Editing a minibinder against an AB hydrolase-1 domain protein

A 66-residue minibinder starts out modelled against an AB hydrolase-1 domain-containing protein from Gammaproteobacteria.

Target sequence: MTDFIRTPEENFYDLSDFRFSPYFHTWQDMRMHYLDEGPRDGPVMLLVHGMPTWSYLYRDFISPLTEAGYRCIAPDHLGFGKSDKPTDINWYTIARHTEVLTSLIMTLDLNNITLVCQDWGGPTGLAQAAMMPERFERLVIMNTWLHHDGYEYCDNVSSWVQGWKEGGFYCH

Starting binder: MFELLLIDLKKKKYYKKDVDADDDDDNFVVIDSDDDVDVVNGDDDDDVVEVAKALLKPLRKMLKRQ

Backbone model:
Amino acid sequence: MTDFIRTPEENFYDLSDFRFSPYFHTWQDMRMHYLDEGPRDGPVMLLVHGMPTWSYLYRDFISPLTEAGYRCIAPDHLGFGKSDKPTDINWYTIARHTEVLTSLIMTLDLNNITLVCQDWGGPTGLAQAAMMPERFERLVIMNTWLHHDGYEYCDNVSSWVQGWKEGGFYCH
Amino acid sequence: MFELLLIDLKKKKYYKKDVDADDDDDNFVVIDSDDDVDVVNGDDDDDVVEVAKALLKPLRKMLKRQ
């Protein structure tokens, strides 16, 4: 049984440019918040935030993408944004974030996915494309200079790119 | 500044662009699995180019907020 905190909704009342309906996915008694905007039958944009951000990062992306016909799914990893927050600091691993994100993708049965990720969001998102390649059409990776001293790019991402250059997907 | 890397999983091509809030063109560097390098612009019918075009404006806006 994982101990967690649920952030009171009033903490989110004053956010500029964030007028999206909240959706929740339950995983092991905790809830993962996600945005789900745009035509339900449209091709999917899966917008995965990096740490320590949350789906608010993508607030300016939603309208242009939905107007272009995409369905935008933007989850908050557990511990961030409107998602429940495990209190054990040892809970927070790439593997656990990957597992929860996999559960969302399978529960919503997402296909024709374009993955959009930034920095730390890359490893958990890219693992999905490696494990379930048939669900994905494209990957979009946004690298920033904000990730500097002490930032680590996950070994999975580096291996994945190298495997692609060598003529195919690389799964670990 | 952002480095935008787009990978078309079906065609095994990737597209690369450095994005700056101030001065942008719509050209991308395309590298296929054979390491051939081409330049493409926003007039292409490629699905990846359409995705990239939809992302450029919000990405530039995100950069301006920083």
């Amino acid at each position: 049984m994982t101990d967690f905190i649920r952030t009171p909704e009033e903490n989110f009342y004053d956010l500029s440019d964030f007028r999206f309906s909240p959706y929740f996915h339950t995983w092991q008694d905790m809830r993962m918040h996600y945005l789900d905007e745009g035509p339900r039958d449209g091709p999917v944009m899966l917008l995965v935030h990096g740490m320590p951000t949350w789906s608010y990062l993508y607030r300016d992306f939603i309208s242009p993408l939905t107007e272009a016909g995409y369905r935008c799914i933007a989850p908050d990893h557990l511990g961030f944004g409107k998602s429940d927050k495990p209190t054990d600091i040892n809970w927070y691993t790439i593997a656990r974030h990957t597992e929860v994100l996999t559960s969302l993708i399978m529960t919503l049965d997402l296909n024709n996915i374009t993955l959009v990720c930034q920095d730390w969001g890359g490893p958990t998102g890219l693992a999905q494309a490696a494990m379930m390649p048939e669900r994905f059409e494209r990957l979009v990776i946004m690298n920033t200079w904000l990730h500097h001293d002490g930032y680590e790019y996950c070994d999975n991402v580096s291996s994945w790119v190298q495997g692609w250059k060598e003529g195919g997907f690389y799964c670990h | 500044m952002f480095e935008l890397l787009l990978i078309d999983l079906k065609k095994k091509k990737y597209y690369k662009k450095d994005v700056d809030a101030d001065d942008d063109d719509d050209n991308f560097v395309v590298i296929d699995s054979d390491d051939d390098v081409d330049v493409v612009n926003g007039d292409d019918d490629d699905d990846v180019v359409e995705v990239a075009k939809a992302l450029l404006k919000p990405l530039r806006k995100m950069l301006k907020r920083q």

The binder's first strand pairs with the target's backbone from E137 to N143. Its helix rests on a hydrophobic patch around target M45, F61 and L65, and ends beside target D17, R59 and D60.

All structures and binding outcomes here are computational estimates, and none has been measured. Each step edits the template, the best design so far, and its edits carry forward only if it outperforms that template.

Step 1. What happens with L4P in the first strand and P58D in the helix? Result: The pair underperforms badly in silico. No reliable binding pose emerges. Binder L4 only grazes the target, but proline could disrupt the strand pairing around it. Aspartate, meanwhile, puts a charge where binder P58 meets target F61 and P64. Either could be responsible.

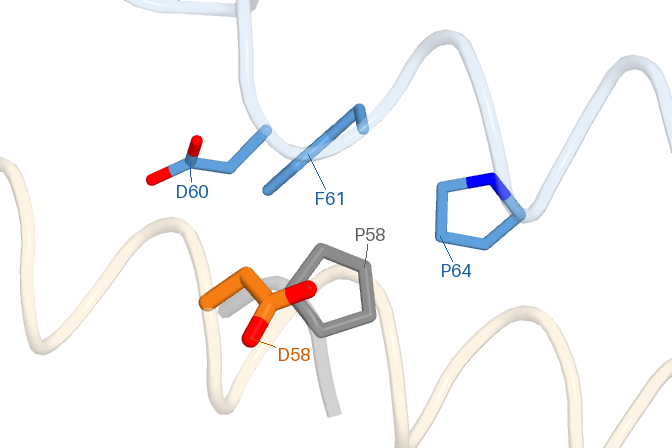
P58D beside target D60, F61 and P64, with the old side chain gray, the new one orange and target residues blue. Here and below, any dashes link polar atoms that lie close in one sampled model; a bond that most other predictions lack is treated as absent in the text.

Step 2. How do D8N, just past the first strand's I7, and Y14D, in the second strand, fare? Result: They are predicted to be severely damaging. The complex can no longer be modelled with confidence. Binder D8 only brushes target E137 and R138, and Y14 skims target K165, so the contacts do not explain the loss.

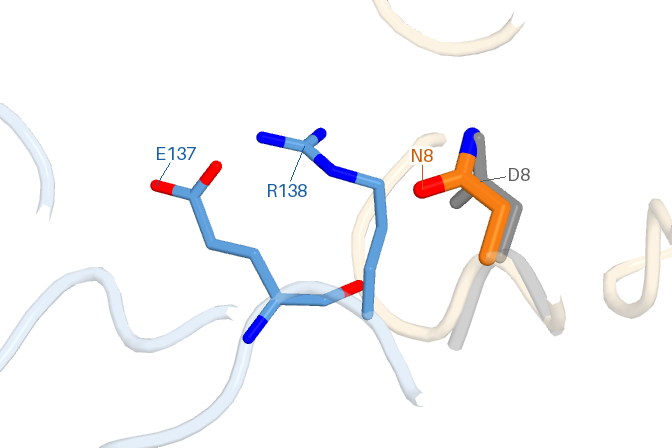
D8N beside target E137 and R138.

Step 3. What do the helix edits L59T and R65D do? Result: Both are predicted to be tolerated, without gain. Threonine gives up most of the leucine's contact with target F61. Binder D65 trades arginine's salt bridges to target D17 and D60 for one to target R59. In this patch of mixed charge, either sign meets both attraction and repulsion, which may explain the tie.

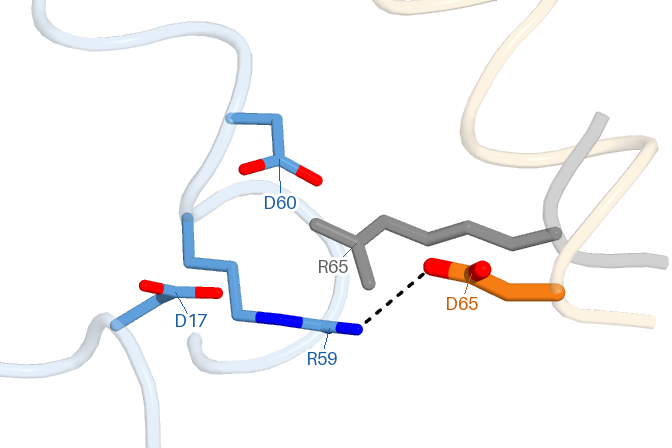
R65D beside target D17, R59 and D60.

Step 4. What about the strand edits F2M and Y14H? Result: The design matches the template in silico. Binder M2 still touches target M142 and T144 but no longer Q118, while H14 finds no lasting partner. An aromatic ring seems unnecessary at position 2.

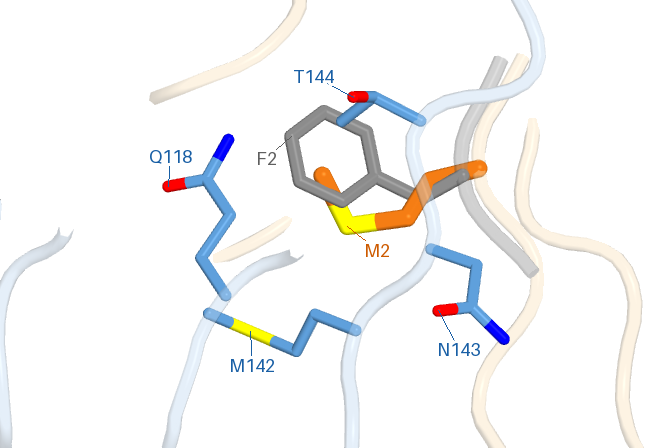
F2M beside target Q118, M142 and T144.

Step 5. How does the helix take L59F and R65A? Result: Predicted binding is essentially unchanged. Binder F59 lies against target M142 and T144 instead of F61, and binder F2 loses M142. Alanine removes the salt bridges at position 65, suggesting that they contribute little overall.

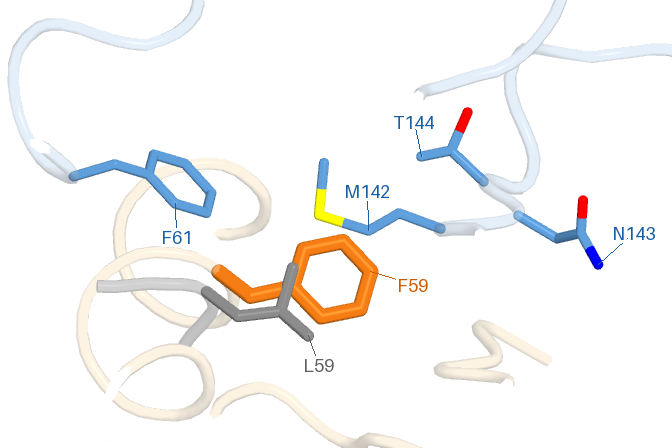
L59F beside target F61, M142 and T144.

Step 6. What follows from K10N in a loop and V51I in the helix? Result: The edits are predicted to be neutral. Binder position 10 stays at the fringe of target E137. The larger I51 keeps valine's contacts with target M45 and R138 and also reaches Y70, to no evident benefit.

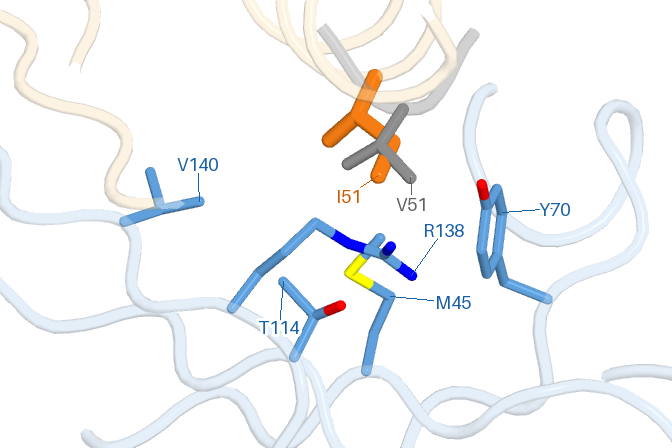
V51I beside target M45, Y70 and R138.

Step 7. And I7T in the first strand, with L55M in the helix? Result: This design underperforms by a wide margin in silico. Its placement on the target becomes uncertain. Binder I7 normally lies against target L139 and W164, and L55 against target F61, L65 and V140. Polar threonine or flexible methionine may fit these hydrophobic sites poorly, but their effects cannot be separated.

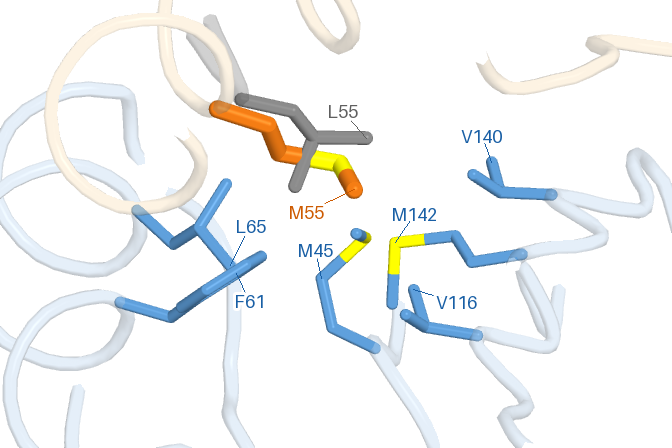
L55M beside target F61, L65 and V140.

Step 8. How do the strand edits F2I and Y14I compare? Result: They outperform the template in silico, and both carry forward. Binder I2 keeps target M142 and T144 while letting go of Q118. Where tyrosine skimmed target K165, I14 nestles against target V161, W164 and K165. That packing may help, as may isoleucine's preference for strands, though neither edit is tested alone.

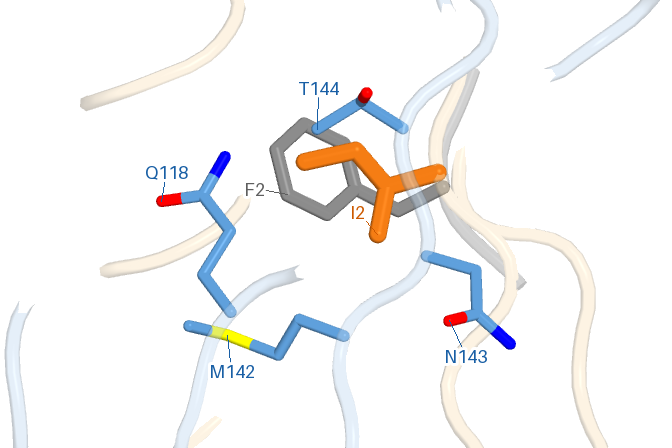
F2I beside target Q118, M142 and T144.

Step 9. What comes of N27D in the third strand and P58A in the helix? Result: These are predicted to be tolerated, with no advantage. Binder position 27 stays clear of the interface. Alanine covers target F61 and P64 as proline does, so the ring appears dispensable, although neighbouring helix contacts shift.

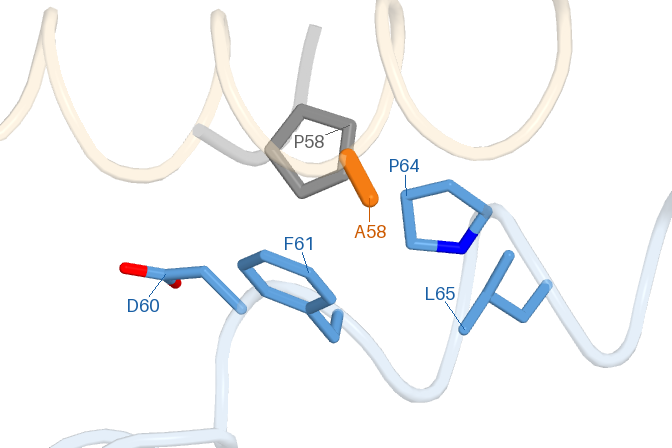
P58A beside target F61 and P64.

Step 10. What is the effect of L9Y in the loop and K13P in the second strand? Result: The prediction is heavy damage. No dependable pose remains. Binder L9 sits among target F136 to L139 and W164, with a backbone hydrogen bond to E137, whereas K13 hardly reaches W164. Tyrosine may be too bulky, or proline may distort the second strand.

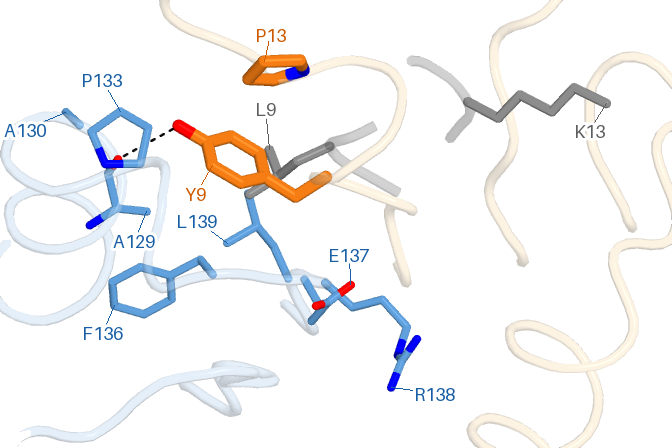
L9Y and K13P, with target F136, E137, R138 and L139.

Step 11. How does I14L in the second strand do alongside P58K in the helix? Result: The combination falls far below the template in silico. The model settles on no trustworthy arrangement. Leucine changes the branching that meets target V161, W164 and K165, while lysine brings a charge to target F61 and P64. The charge is a plausible culprit, echoing P58D, but is not isolated.

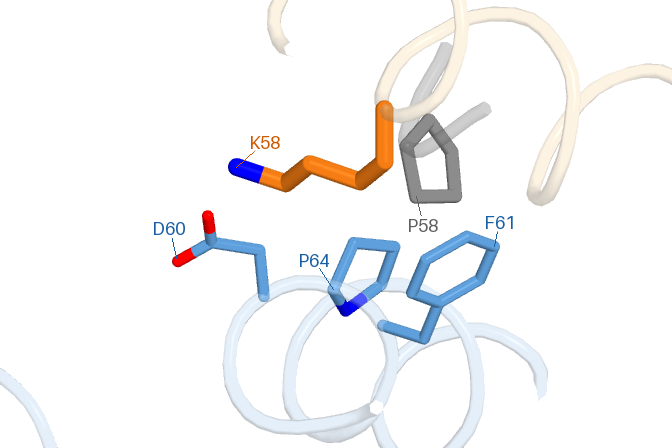
P58K beside target D60, F61 and P64.

Step 12. What happens when the helix receives P58L and L59W? Result: The design holds level in silico. Binder L58 keeps target F61 and P64 and adds L65. W59 leaves target F61 for M142, N143 and T144, while binder I2 loses M142 and E3 loses a hydrogen bond to N143. The gains and losses may cancel.

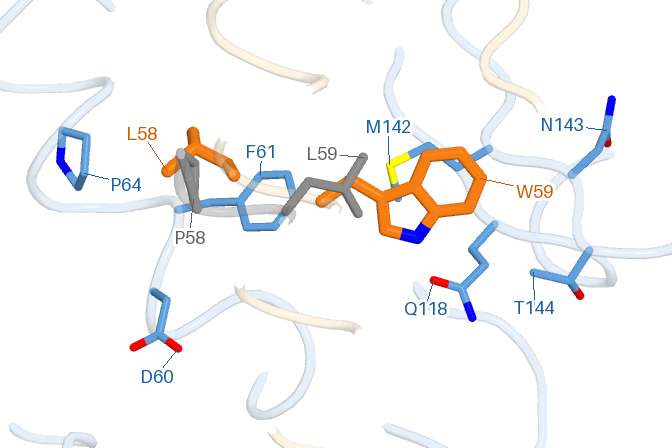
P58L and L59W, with target F61, P64, M142 and T144.

Step 13. What of L55P and R65M, both in the helix? Result: They are predicted to be strongly damaging. Binder P55 retains target F61 but loses L65 and V140, and M65 has no lasting contact. Since other replacements of R65 are tolerated, proline is the likelier cause, shrinking the hydrophobic contact and perhaps bending the helix.

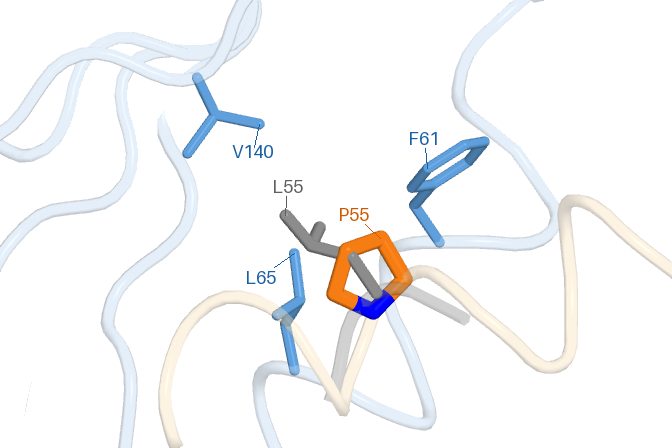
L55P beside target F61, L65 and V140.

Step 14. How do the helix edits L55F and L59K perform? Result: They underperform sharply in silico. Binder F55 adds target M45 and V116 to leucine's contacts, but binder V51 loses target M45 and Y70. K59 puts a charge against hydrophobic target F61 and M142. Crowding or partial burial of that charge could outweigh the extra packing.

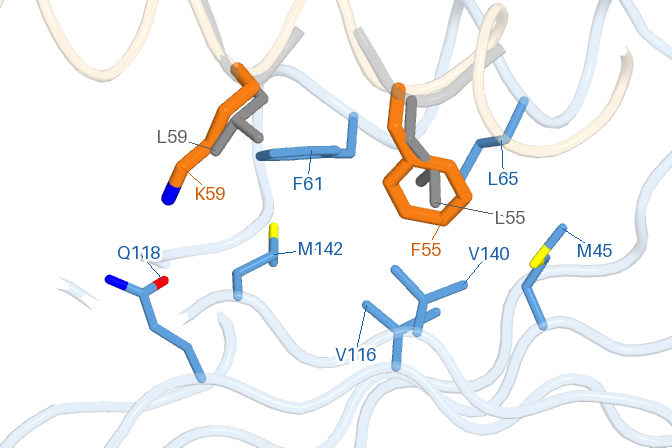
L55F and L59K, with target M45, F61, V116 and M142.

Step 15. What do V48W and P58H bring to the helix? Result: A large loss of binding is predicted. Binder W48 scarcely meets target R138, which valine rests against, and H58 keeps target F61 but loses P64. Binder V51, L55 and K61 also shed contacts, suggesting that the helix sits less snugly.

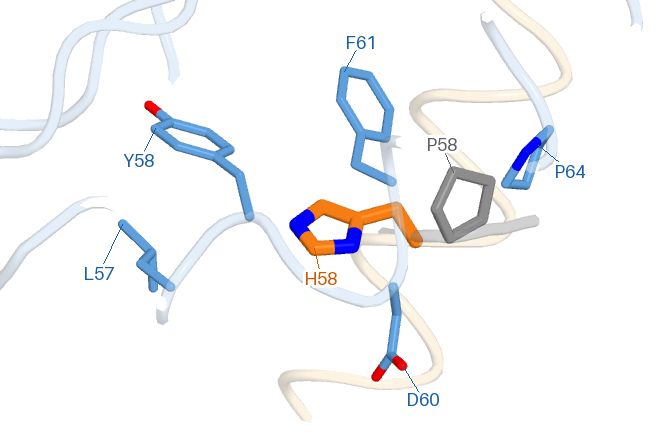
P58H beside target D60, F61 and P64.

Step 16. What about V48D and M62Q, toward opposite ends of the helix? Result: The pair is predicted to be advantageous and joins the template. Binder D48 turns simple packing against target R138 into a salt bridge. Q62 exchanges methionine's contacts with target L57 and F61 for hydrogen bonds to the L57 backbone and Q118. Both plausibly satisfy polar groups bordering the hydrophobic patch, though their separate shares are unknown.

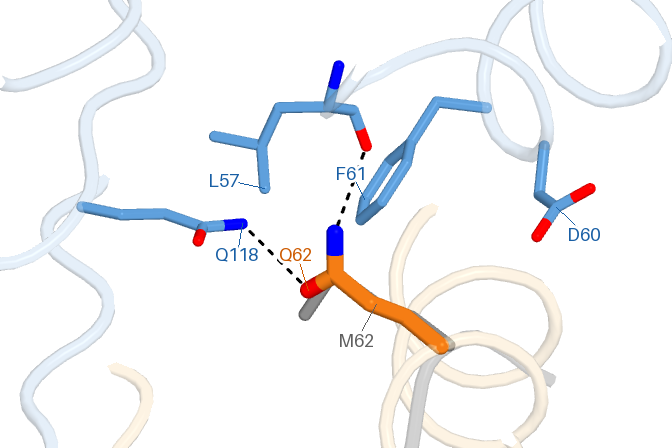
M62Q beside target L57, F61 and Q118.

Step 17. How does the first strand respond to L4V and L6F? Result: The design underperforms in silico. Binder V4 touches target M142 instead of V140, and F6 keeps V140 but loses R138. A hydrogen bond from binder E3 to target N143 and a salt bridge from binder K10 to target E137 also disappear, so the leucines may seat the strand better.

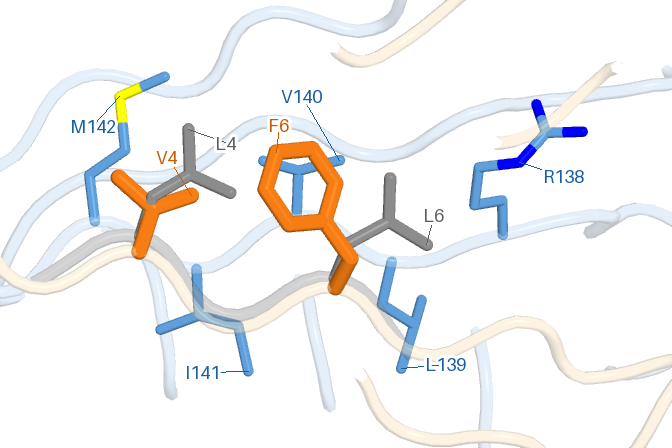
L4V and L6F beside target R138, V140 and M142.

The best design carries F2I, Y14I, V48D and M62Q. It far outperforms the start in silico, and its interface is predicted with confidence.

Final binder: MIELLLIDLKKKKIYKKDVDADDDDDNFVVIDSDDDVDVVNGDDDDDDVEVAKALLKPLRKQLKRQ

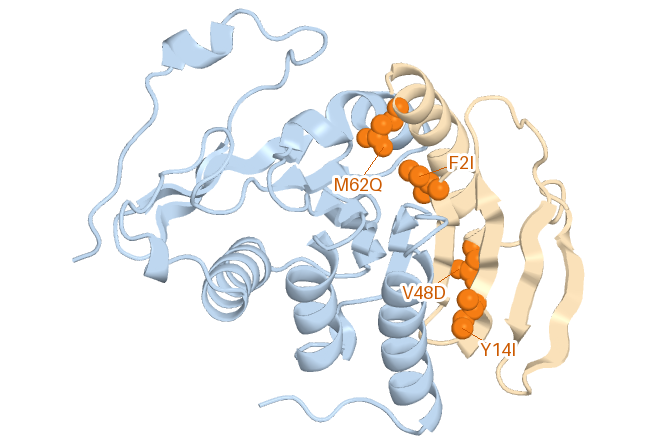
The final complex, with the target pale blue, the binder pale orange and side chains that differ from the start as orange spheres.

What does this target want? The predictions favor a binder that pairs its backbone with target E137 to N143 through positions 3, 5, 7 and 9, keeping aliphatic side chains at 4 to 7 and 9. They favor isoleucines at binder 2 and 14, facing target M142 and V161. In the helix, they favor valine or isoleucine at 51, leucine at 55 and a nonpolar residue at 58, covering the patch around target M45, F61 and L65. At its edges, they favor aspartate at binder 48 for target R138 and glutamine at 62 for target L57 and Q118.

Binder position 65 appears permissive, and 59 accepts uncharged residues of varied size. The predictions argue against new prolines in the strands or at 55, charge or histidine at 58, and the combination L55F with L59K. Because every edit comes with a partner, advice on any single position remains an inference.